The target is a GYD domain-containing protein from Streptomyces: MGKWIVVAQYGKGETYFTEVLRRLTGTRDEALEALRAATLTYGAPMREKWREVYRFPGGDSYLVIVKGAVSLTEYRIGIAEKVWDSNDPAVAKAVDASEGTYQDTPPAG

The starting antibody Fv, with heavy (HC) and light (LC) chains each numbered sequentially, is: VH: QVQLVQSGAEVKKPGASVKVSCKASGYSFLYSSINWVRQAPGQGLEWMGEINIYNGKTYYDEKFQGRVTMTRDTSISTAYMELSRLRSDDTAVYYCAREVYTPESDEIYWGQGTTVTVSS VL: DIQMTQSPSFLSASVGDRVTITCRASQSLDSHAAWYQQKPEKAPKRLIYKYSNLDSGVPSRFSGSGSGTEFTLTISSLQPEDFATYYCQQKSDEYDTFGQGTKLEIK

A model of the two together, with the target as the first chain:
């Protein structure tokens, strides 16, 4: 069990956008199912001509390329697990039990 | 080469329906959209809508919404446009136009046109 | 839908003349402009797509320019086969729209 987001990232002109599509509590497989569903529909223009969906190695991130009548947009859509929440210490403890802690110790210089 | 051959001329009475066919030759019928465009006598071109051949999704101009149905039969590389509740101002030449949509292509091919005459 | 207005509606010119046809859209949208030539009793033939790209087999005397709400088609030196009706088209993710046409006749 973990806390997950499905997130889309894309550029438009000179601006970079990040959009959280979904938040869920569940297994990694449940998050991956939500991710795959999002790749099939996210960013659809009114007159969608074609869509290509590519999976990156590791399987938690996809490149989605969508063509409308004139538009062509590339989205990176993936999942990410919440590993820290300053308002909920149980999040870090659950991650520590399985993976170890991120240590916020600066290098000795 | 891609050629589009349309069905023959039709004469109809007001209130009837007409179904025009558009048969594509060549490969890749699936990866195209078929647009339908009409032209009344002495008038300009009017876009009616499109059908995506791969998934069958249709988009109609609002002027024709509720009267037009666009379909396709991929087994015989043919698209259809049906216009119902015909009126005299539906008298026109009806064209199909095939847009090939691939990452590498921006091509369009036109049928020869089908004359539909609506008279009482 | 977006409205497209062509000017002029009618043009009389001689072989060798330079002519310009203008098309104006009612709104500036994320769109592409195209230009079509149509001869009597023939299907339209695309000349220009995406504002300025010449379609395959179209002579270089045809050119397109513009963006936003205003687009032009220019024929640098008219030939006898260029006398026809010309239509602009705006393509968008929502609609395709044609201008009303410009009839180009021999003077």
């Amino acid at each position: 069990m973990g806390k997950w987001i499905v997130v889309a990232q894309y550029g438009k002109g000179e601006t970079y956008f990040t959009e959280v599509l979904r938040r869920l509590t569940g297994t990694r497989d449940e998050a991956l199912e939500a991710l795959r569903a999002a790749t099939l529909t996210y960013g659809a223009p009114m007159r969608e001509k074609w869509r290509e969906v590519y999976r990156f190695p590791g399987g938690d991130s996809y490149l989605v390329i969508v063509k409308g009548a004139v538009s062509l947009t590339e989205y990176r859509i993936g999942i990410a697990e919440k590993v820290w929440d300053s308002n909920d210490p149980a999040v870090a403890k659950a991650v520590d039990a399985s993976e170890g802690t991120y240590q916020d110790t600066p290098p000795a210089g | 080469q891609v050629q589009l051959v349309q069905s023959g001329a039709e004469v109809k009475k007001p209130g009837a329906s007409v179904k025009v066919s558009c048969k594509a030759s060549g490969y890749s019928f699936l990866y195209s959209s078929i647009n339908w465009v009409r032209q009344a006598p002495g008038q300009g071109l009017e876009w009616m809508g499109e059908i995506n051949i791969y998934n069958g999704k249709t988009y109609y101009d609002e002027k024709f919404q509720g009267r037009v149905t666009m379909t396709r039969d991929t087994s015989i590389s043919t698209a259809y446009m049906e216009l119902s509740r015909l009126r005299s101002d539906d008298t026109a030449v009806y064209y199909c136009a095939r847009e090939v949509y691939t990452p590498e292509s921006d091509e369009i091919y036109w049928g020869q046109g089908t004359t539909v005459t609506v008279s009482s | 839908d977006i409205q497209m207005t062509q000017s002029p509606s009618f043009l009389s010119a001689s072989v060798g003349d330079r002519v310009t046809i203008t098309c104006r859209a009612s709104q500036s949208l994320d769109s592409h402009a195209a230009w079509y030539q149509q001869k009597p009793e023939k299907a339209p033939k695309r000349l220009i797509y995406k504002y300025s790209n010449l379609d395959s087999g179209v002579p270089s005397r045809f050119s397109g320019s513009g963006s936003g709400t205003e687009f032009t088609l220019t024929i640098s030196s008219l030939q006898p086969e260029d006398f026809a009706t010309y239509y602009c088209q705006q393509k968008s993710d929502e609609y395709d729209t044609f201008g009303q046409g410009t009839k180009l006749e021999i003077k």

All structures and binding effects here are computed predictions, not measurements.

Problem: HC Asn52 hydrogen-bonds to the backbone of target Lys49, and the LC Ser92 backbone to target Arg47. What do HC Asn52Glu and LC Ser92Gln do?

Solution: Predicted affinity falls sharply, and the starting design remains the baseline. The variant cannot be placed reliably on the target, so contacts offer no explanation.

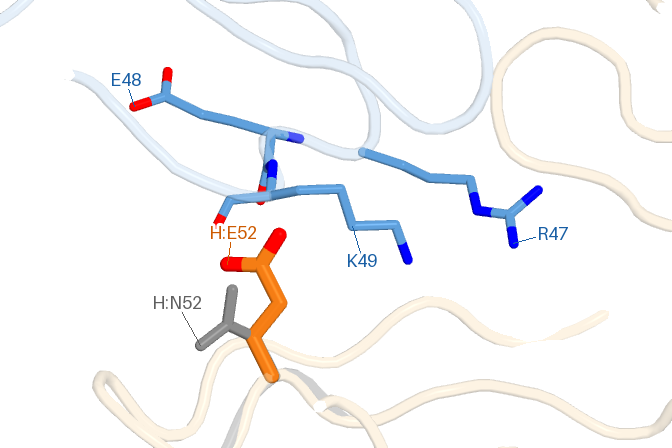
HC Asn52Glu, overlaid on the earlier pose, with the old side chain gray, the new orange, and target Arg47, Glu48 and Lys49 blue. These views use one predicted model apiece and draw its polar contacts as dashes; the text follows the consensus of the predictions, so the two can differ.

Problem: HC Tyr101 rests against target Lys49, and HC Pro103 against target Trp50. How do HC Tyr101Glu and HC Pro103Arg fare?

Solution: They are expected to enhance affinity, and both enter the baseline. HC Glu101 touches target Lys49 and Trp50 and forms a salt bridge with Lys67. HC Arg103 keeps the contact with target Trp50 and pairs with Glu52. Complementary charges probably help, though neither substitution is tested alone.

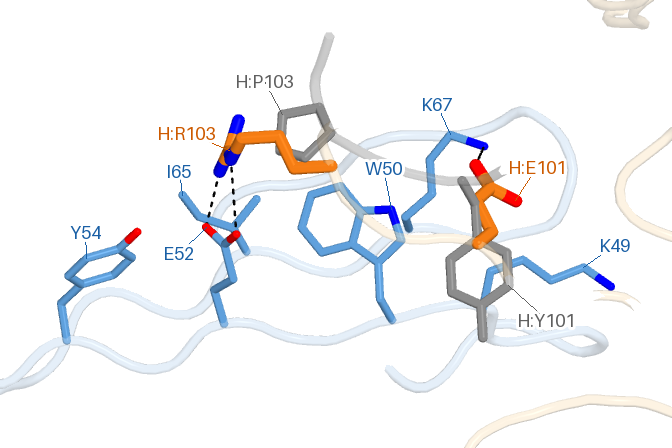
HC Tyr101Glu and HC Pro103Arg with target Lys49, Trp50, Glu52 and Lys67.

Problem: HC Glu101 now contacts target Lys49, Trp50 and Lys67, while the LC Tyr95 backbone hydrogen-bonds to target Arg47. What follows from HC Glu101Tyr and LC Tyr95Leu?

Solution: Predicted affinity hardly moves, and the baseline stands. HC Tyr101 keeps only target Lys49, and LC Leu95 just grazes target Arg47. The lost bridge to target Lys67 seems dispensable here, hinting that HC Arg103 matters more in the previous step.

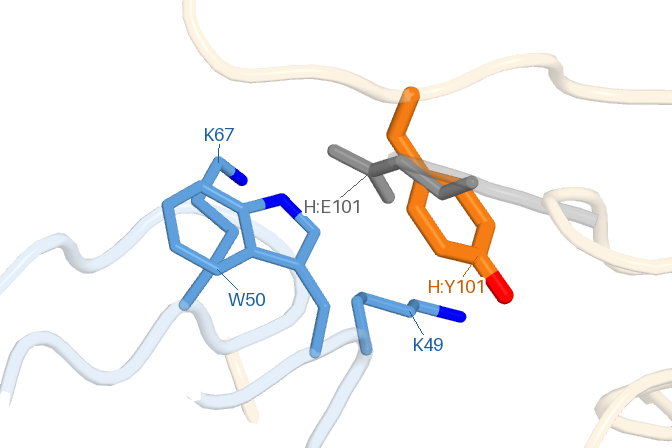
HC Glu101Tyr with target Lys49, Trp50 and Lys67.

Problem: HC Thr102 grazes target Trp50, and HC Arg103 engages target Trp50 and Glu52. LC Asp30 skims target Val70, while LC Asp93 hydrogen-bonds to the target's Ala69–Ser71 loop. What is the effect of HC Thr102Ser, HC Arg103Lys, LC Asp30Gln and LC Asp93Thr?

Solution: The set is expected to reduce affinity and is dropped. HC Ser102 changes little and LC Gln30 settles against target Val70, but HC Lys103 leaves its partners for target Glu74, and LC Thr93 loses the loop hydrogen bonds. Either loss could be responsible.

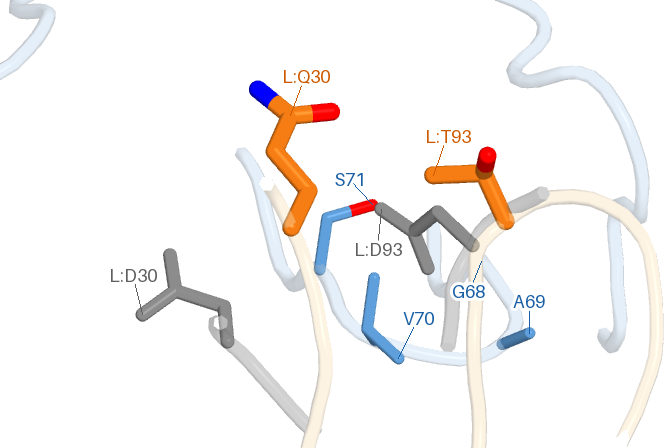
LC Asp93Thr and LC Asp30Gln with target Gly68 through Ser71.

Problem: HC Tyr59 lies against target Met46, and LC Asp96 forms a salt bridge with target Arg47. What happens with HC Tyr59Phe and LC Asp96Asn?

Solution: Expected affinity is about the same, so neither is kept. HC Phe59 contacts target Met46 and Arg47, while LC Asn96 scarcely reaches that arginine. The hydroxyl and the bridge may both be expendable, or the added packing may offset a loss.

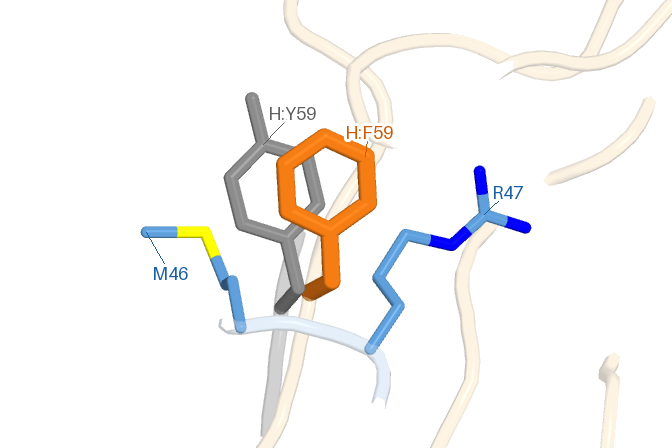
HC Tyr59Phe with target Met46 and Arg47.

Problem: HC Glu101 touches target Lys49 and Trp50 and pairs with Lys67, while LC Glu94 leans on target Met46. How do HC Glu101Asp and LC Glu94Tyr compare?

Solution: Predicted affinity stays roughly level, leaving the baseline unchanged. The shorter HC Asp101 loses target Trp50 but retains Lys49 and Lys67, and LC Tyr94 still meets target Met46. Preserving most contacts probably explains the tie.

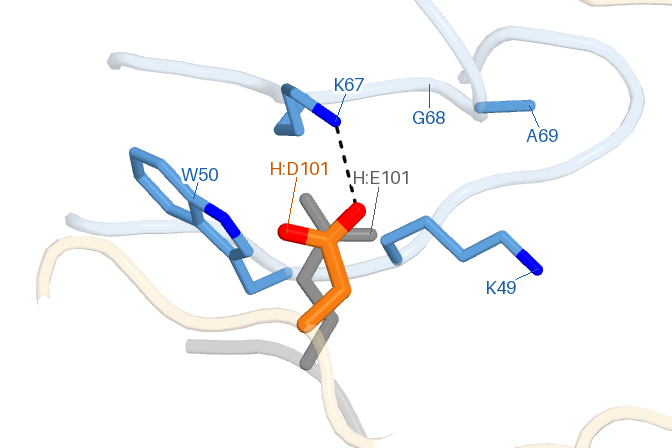
HC Glu101Asp with target Lys49, Trp50 and Lys67.

Problem: HC Ser33 and HC Thr102 lightly touch target Lys49 and Trp50, respectively. LC Lys91 sits near the like-charged target Arg47, to which the LC Ser92 backbone hydrogen-bonds. What comes of HC Ser33Asp, HC Thr102Phe, LC Lys91Glu and LC Ser92Tyr?

Solution: Predicted affinity falls steeply, and all four are discarded. Adding acids near basic residues looks sensible, but no dependable pose emerges to show what goes wrong.

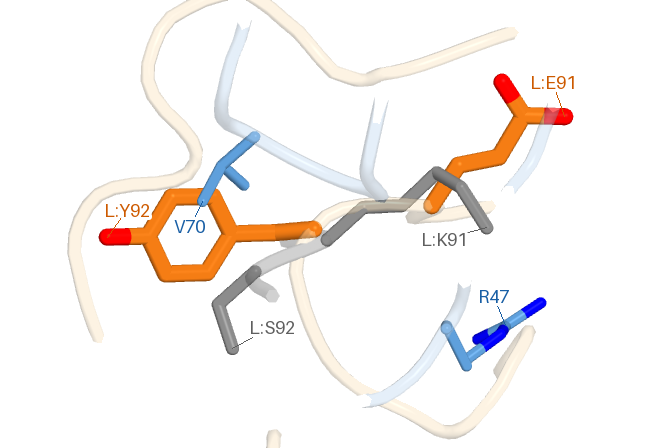
LC Ser92Tyr and LC Lys91Glu with target Arg47 and Val70.

Problem: HC Tyr59 contacts target Met46, and LC His32 contacts target Val70. What does HC Tyr59Phe do alongside LC His32Met?

Solution: Affinity is expected to hold about steady, and the baseline stays. HC Phe59 again meets target Met46 and Arg47, and LC Met32 lies against target Val70. Each apparently does much the same job as its predecessor.

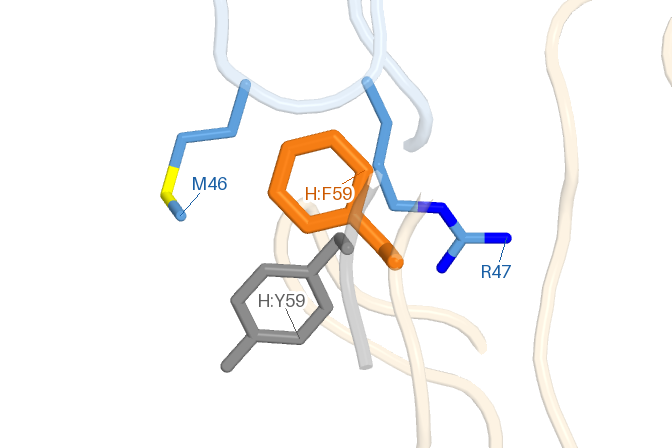
HC Tyr59Phe beside target Met46 and Arg47.

Problem: HC Glu50 forms salt bridges with target Arg47 and Lys49, and LC His32 touches target Val70. LC Lys91 and LC Ser92 adjoin target Arg47. What results from HC Glu50Arg, LC His32Ala, LC Lys91Arg and LC Ser92Glu?

Solution: This step is expected to reduce affinity greatly and is not adopted. No reliable pose is found. Putting arginine beside two basic target residues plausibly causes repulsion, although the other substitutions may contribute.

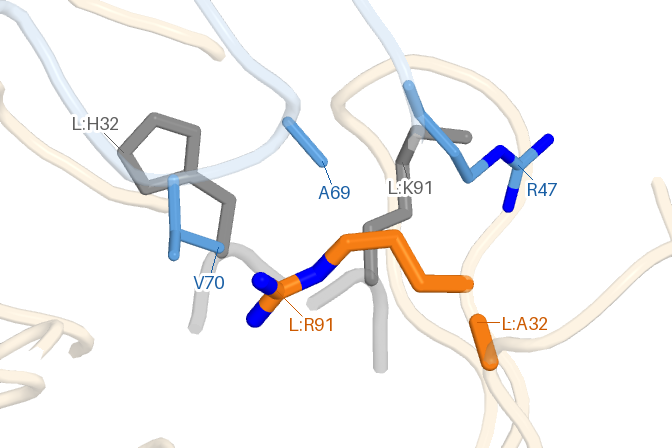
LC Lys91Arg and LC His32Ala with target Arg47, Ala69 and Val70.

Problem: HC Ser33 scarcely reaches target Lys49, and LC His32 rests on target Val70. How do HC Ser33Ile and LC His32Glu fare?

Solution: Predicted affinity rises, and both join the baseline. HC Ile33 presses against target Lys49, as HC Glu99 now does. LC Glu32 keeps target Val70 and adds a salt bridge to Lys67. A lysine offers both a hydrocarbon stem and a charged tip, so the gain could come from packing, charge pairing or both.

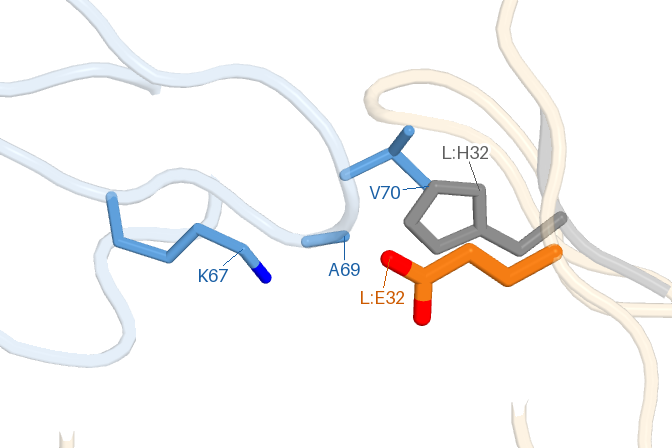
LC His32Glu with target Lys67, Ala69 and Val70.

Problem: HC Glu50 bridges target Arg47 and Lys49, and HC Arg103 engages target Trp50 and Glu52. LC Asp30 skims target Val70, and LC Glu32 contacts target Lys67 and Val70. What do HC Glu50Tyr, HC Arg103Tyr, LC Asp30Ile and LC Glu32Met do?

Solution: Predicted affinity falls, so the baseline is retained. The binder adopts a different pose. HC Tyr50 still touches target Arg47 and hydrogen-bonds to Lys49, but HC Tyr103 only grazes target Thr73. LC Ile30 has no consistent partner, and LC Met32 moves to target Ala44 and Met46. Losing several salt bridges probably unsettles the original arrangement.

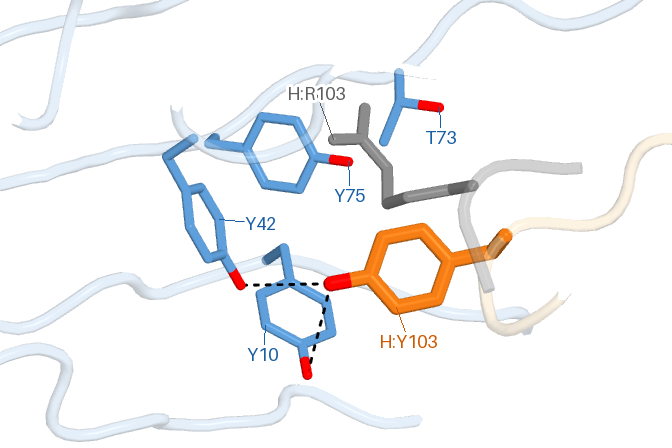
HC Arg103Tyr, with the old binder overlaid on the new pose, near target Tyr10, Tyr42, Thr73 and Tyr75.

Problem: LC Asp30 skims target Val70, and LC Lys91 lightly touches target Arg47, Ala69 and Val70. The backbones of LC Ser92 and LC Tyr95 hydrogen-bond to target Arg47. What follows from LC Asp30Glu, Lys91Ile, Ser92Thr and Tyr95Gly?

Solution: Together they are expected to enhance affinity and are carried forward. LC Glu30 now rests on target Val70, LC Thr92 keeps its backbone bond, and LC Ile91 and LC Gly95 make only glancing contacts. HC Ile33 eases away from target Lys49. A longer reach or less positive charge near target Arg47 may help, but the contacts do not settle the cause.

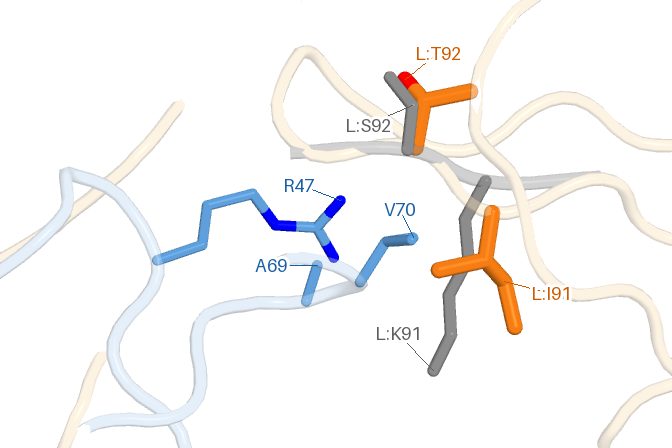
LC Ser92Thr and LC Lys91Ile with target Arg47, Ala69 and Val70.

Problem: HC Ile33 now grazes target Glu48 and Lys49, and LC Ile91 grazes target Arg47, Ala69 and Val70. What happens with HC Ile33Phe and LC Ile91Leu?

Solution: Little changes in predicted affinity, and neither is kept. HC Phe33 lies against target Lys49, and LC Leu91 skims only target Val70. HC Asn52 loses its bond to the target Glu48 backbone and HC Glu99 its packing on target Lys49, perhaps cancelling any gain.

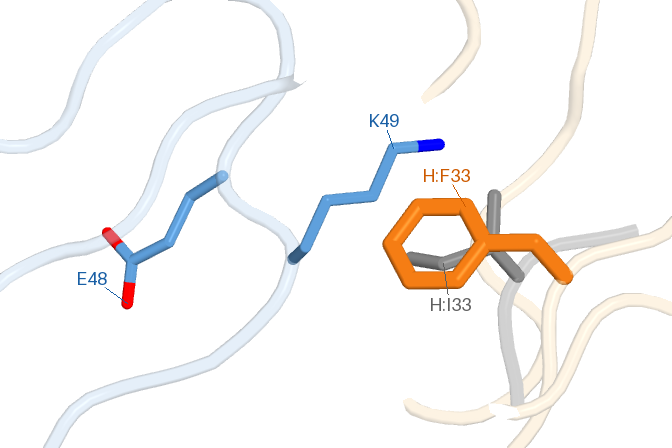
HC Ile33Phe with target Glu48 and Lys49.

Problem: HC Glu50 pairs with target Arg47 and Lys49, while HC Thr102 just reaches target Trp50. What is the effect of HC Glu50Trp and HC Thr102Tyr?

Solution: A large fall in predicted affinity rules the pair out. HC Trp50 contacts target Met46 and Arg47, and HC Tyr102 meets target Trp50 and hydrogen-bonds to Glu52. However, both HC Glu50 bridges vanish, and target Arg47 leaves HC Trp47 and HC Tyr59 for HC Asn35 and HC Glu99. The bulky, uncharged ring probably disrupts this site, though its effect is not isolated.

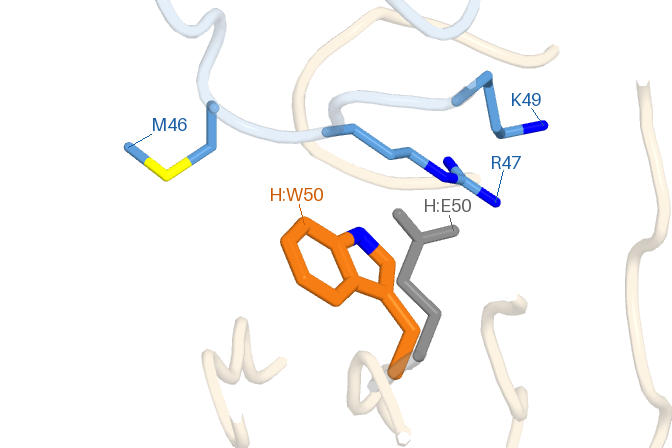
HC Glu50Trp with target Met46, Arg47 and Lys49.

Problem: HC Glu50 lies against target Arg47 and bridges it and Lys49, while LC Asp93 hydrogen-bonds to the target's Ala69–Ser71 loop. How do HC Glu50Asp and LC Asp93Gly fare?

Solution: They are expected to reduce affinity and are set aside. HC Asp50 keeps both bridges but loses the packing, and LC Gly93 has no side chain to hold the loop. The lost hydrogen bonds are a likely cause, echoing the step containing LC Asp93Thr.

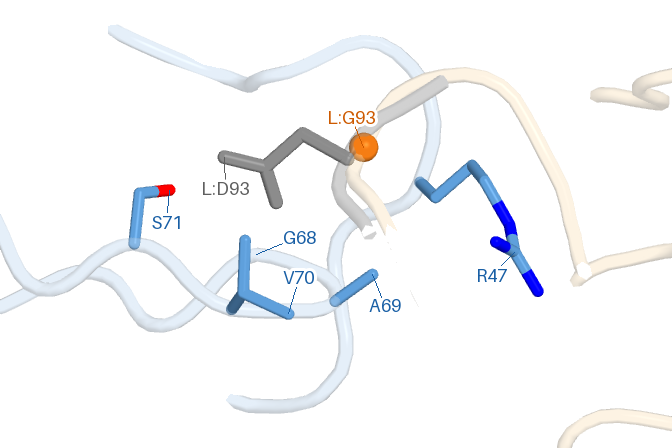
LC Asp93Gly with target Arg47 and Gly68 through Ser71.

The best design overall carries HC Ser33Ile, Tyr101Glu and Pro103Arg, with LC Asp30Glu, His32Glu, Lys91Ile, Ser92Thr and Tyr95Gly. Its predicted affinity is far above that of the start, and its interface is modelled with moderate confidence.

Its sequence is: VH: QVQLVQSGAEVKKPGASVKVSCKASGYSFLYSIINWVRQAPGQGLEWMGEINIYNGKTYYDEKFQGRVTMTRDTSISTAYMELSRLRSDDTAVYYCAREVETRESDEIYWGQGTTVTVSS VL: DIQMTQSPSFLSASVGDRVTITCRASQSLESEAAWYQQKPEKAPKRLIYKYSNLDSGVPSRFSGSGSGTEFTLTISSLQPEDFATYYCQQITDEGDTFGQGTKLEIK

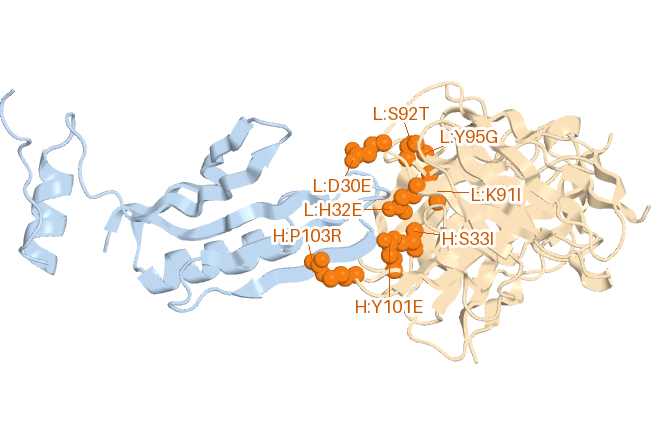
The final complex, with the target pale blue, the binder pale orange and substituted side chains as orange spheres.

The predictions favor a binder that matches this target's charges. Acids at HC 50, HC 99 and LC 96 meet target Arg47 and Lys49, acids at HC 101 and LC 32 meet target Lys67, and arginine at HC 103 engages target Trp50 and Glu52. Aspartate at LC 93 holds the target's Ala69–Ser71 loop, while aromatic rings at HC 47 and HC 59 lie against target Arg47. The bridges from HC 101 and LC 96 appear less essential, and phenylalanine serves at HC 59.

The predictions disfavor aromatic or basic residues at HC 50 and the replacement of LC Asp93 or HC Arg103. At LC 92, serine or threonine looks safest, since every variant with something larger has no reliable pose. Each of these cautions is inferred from substitutions made in combination.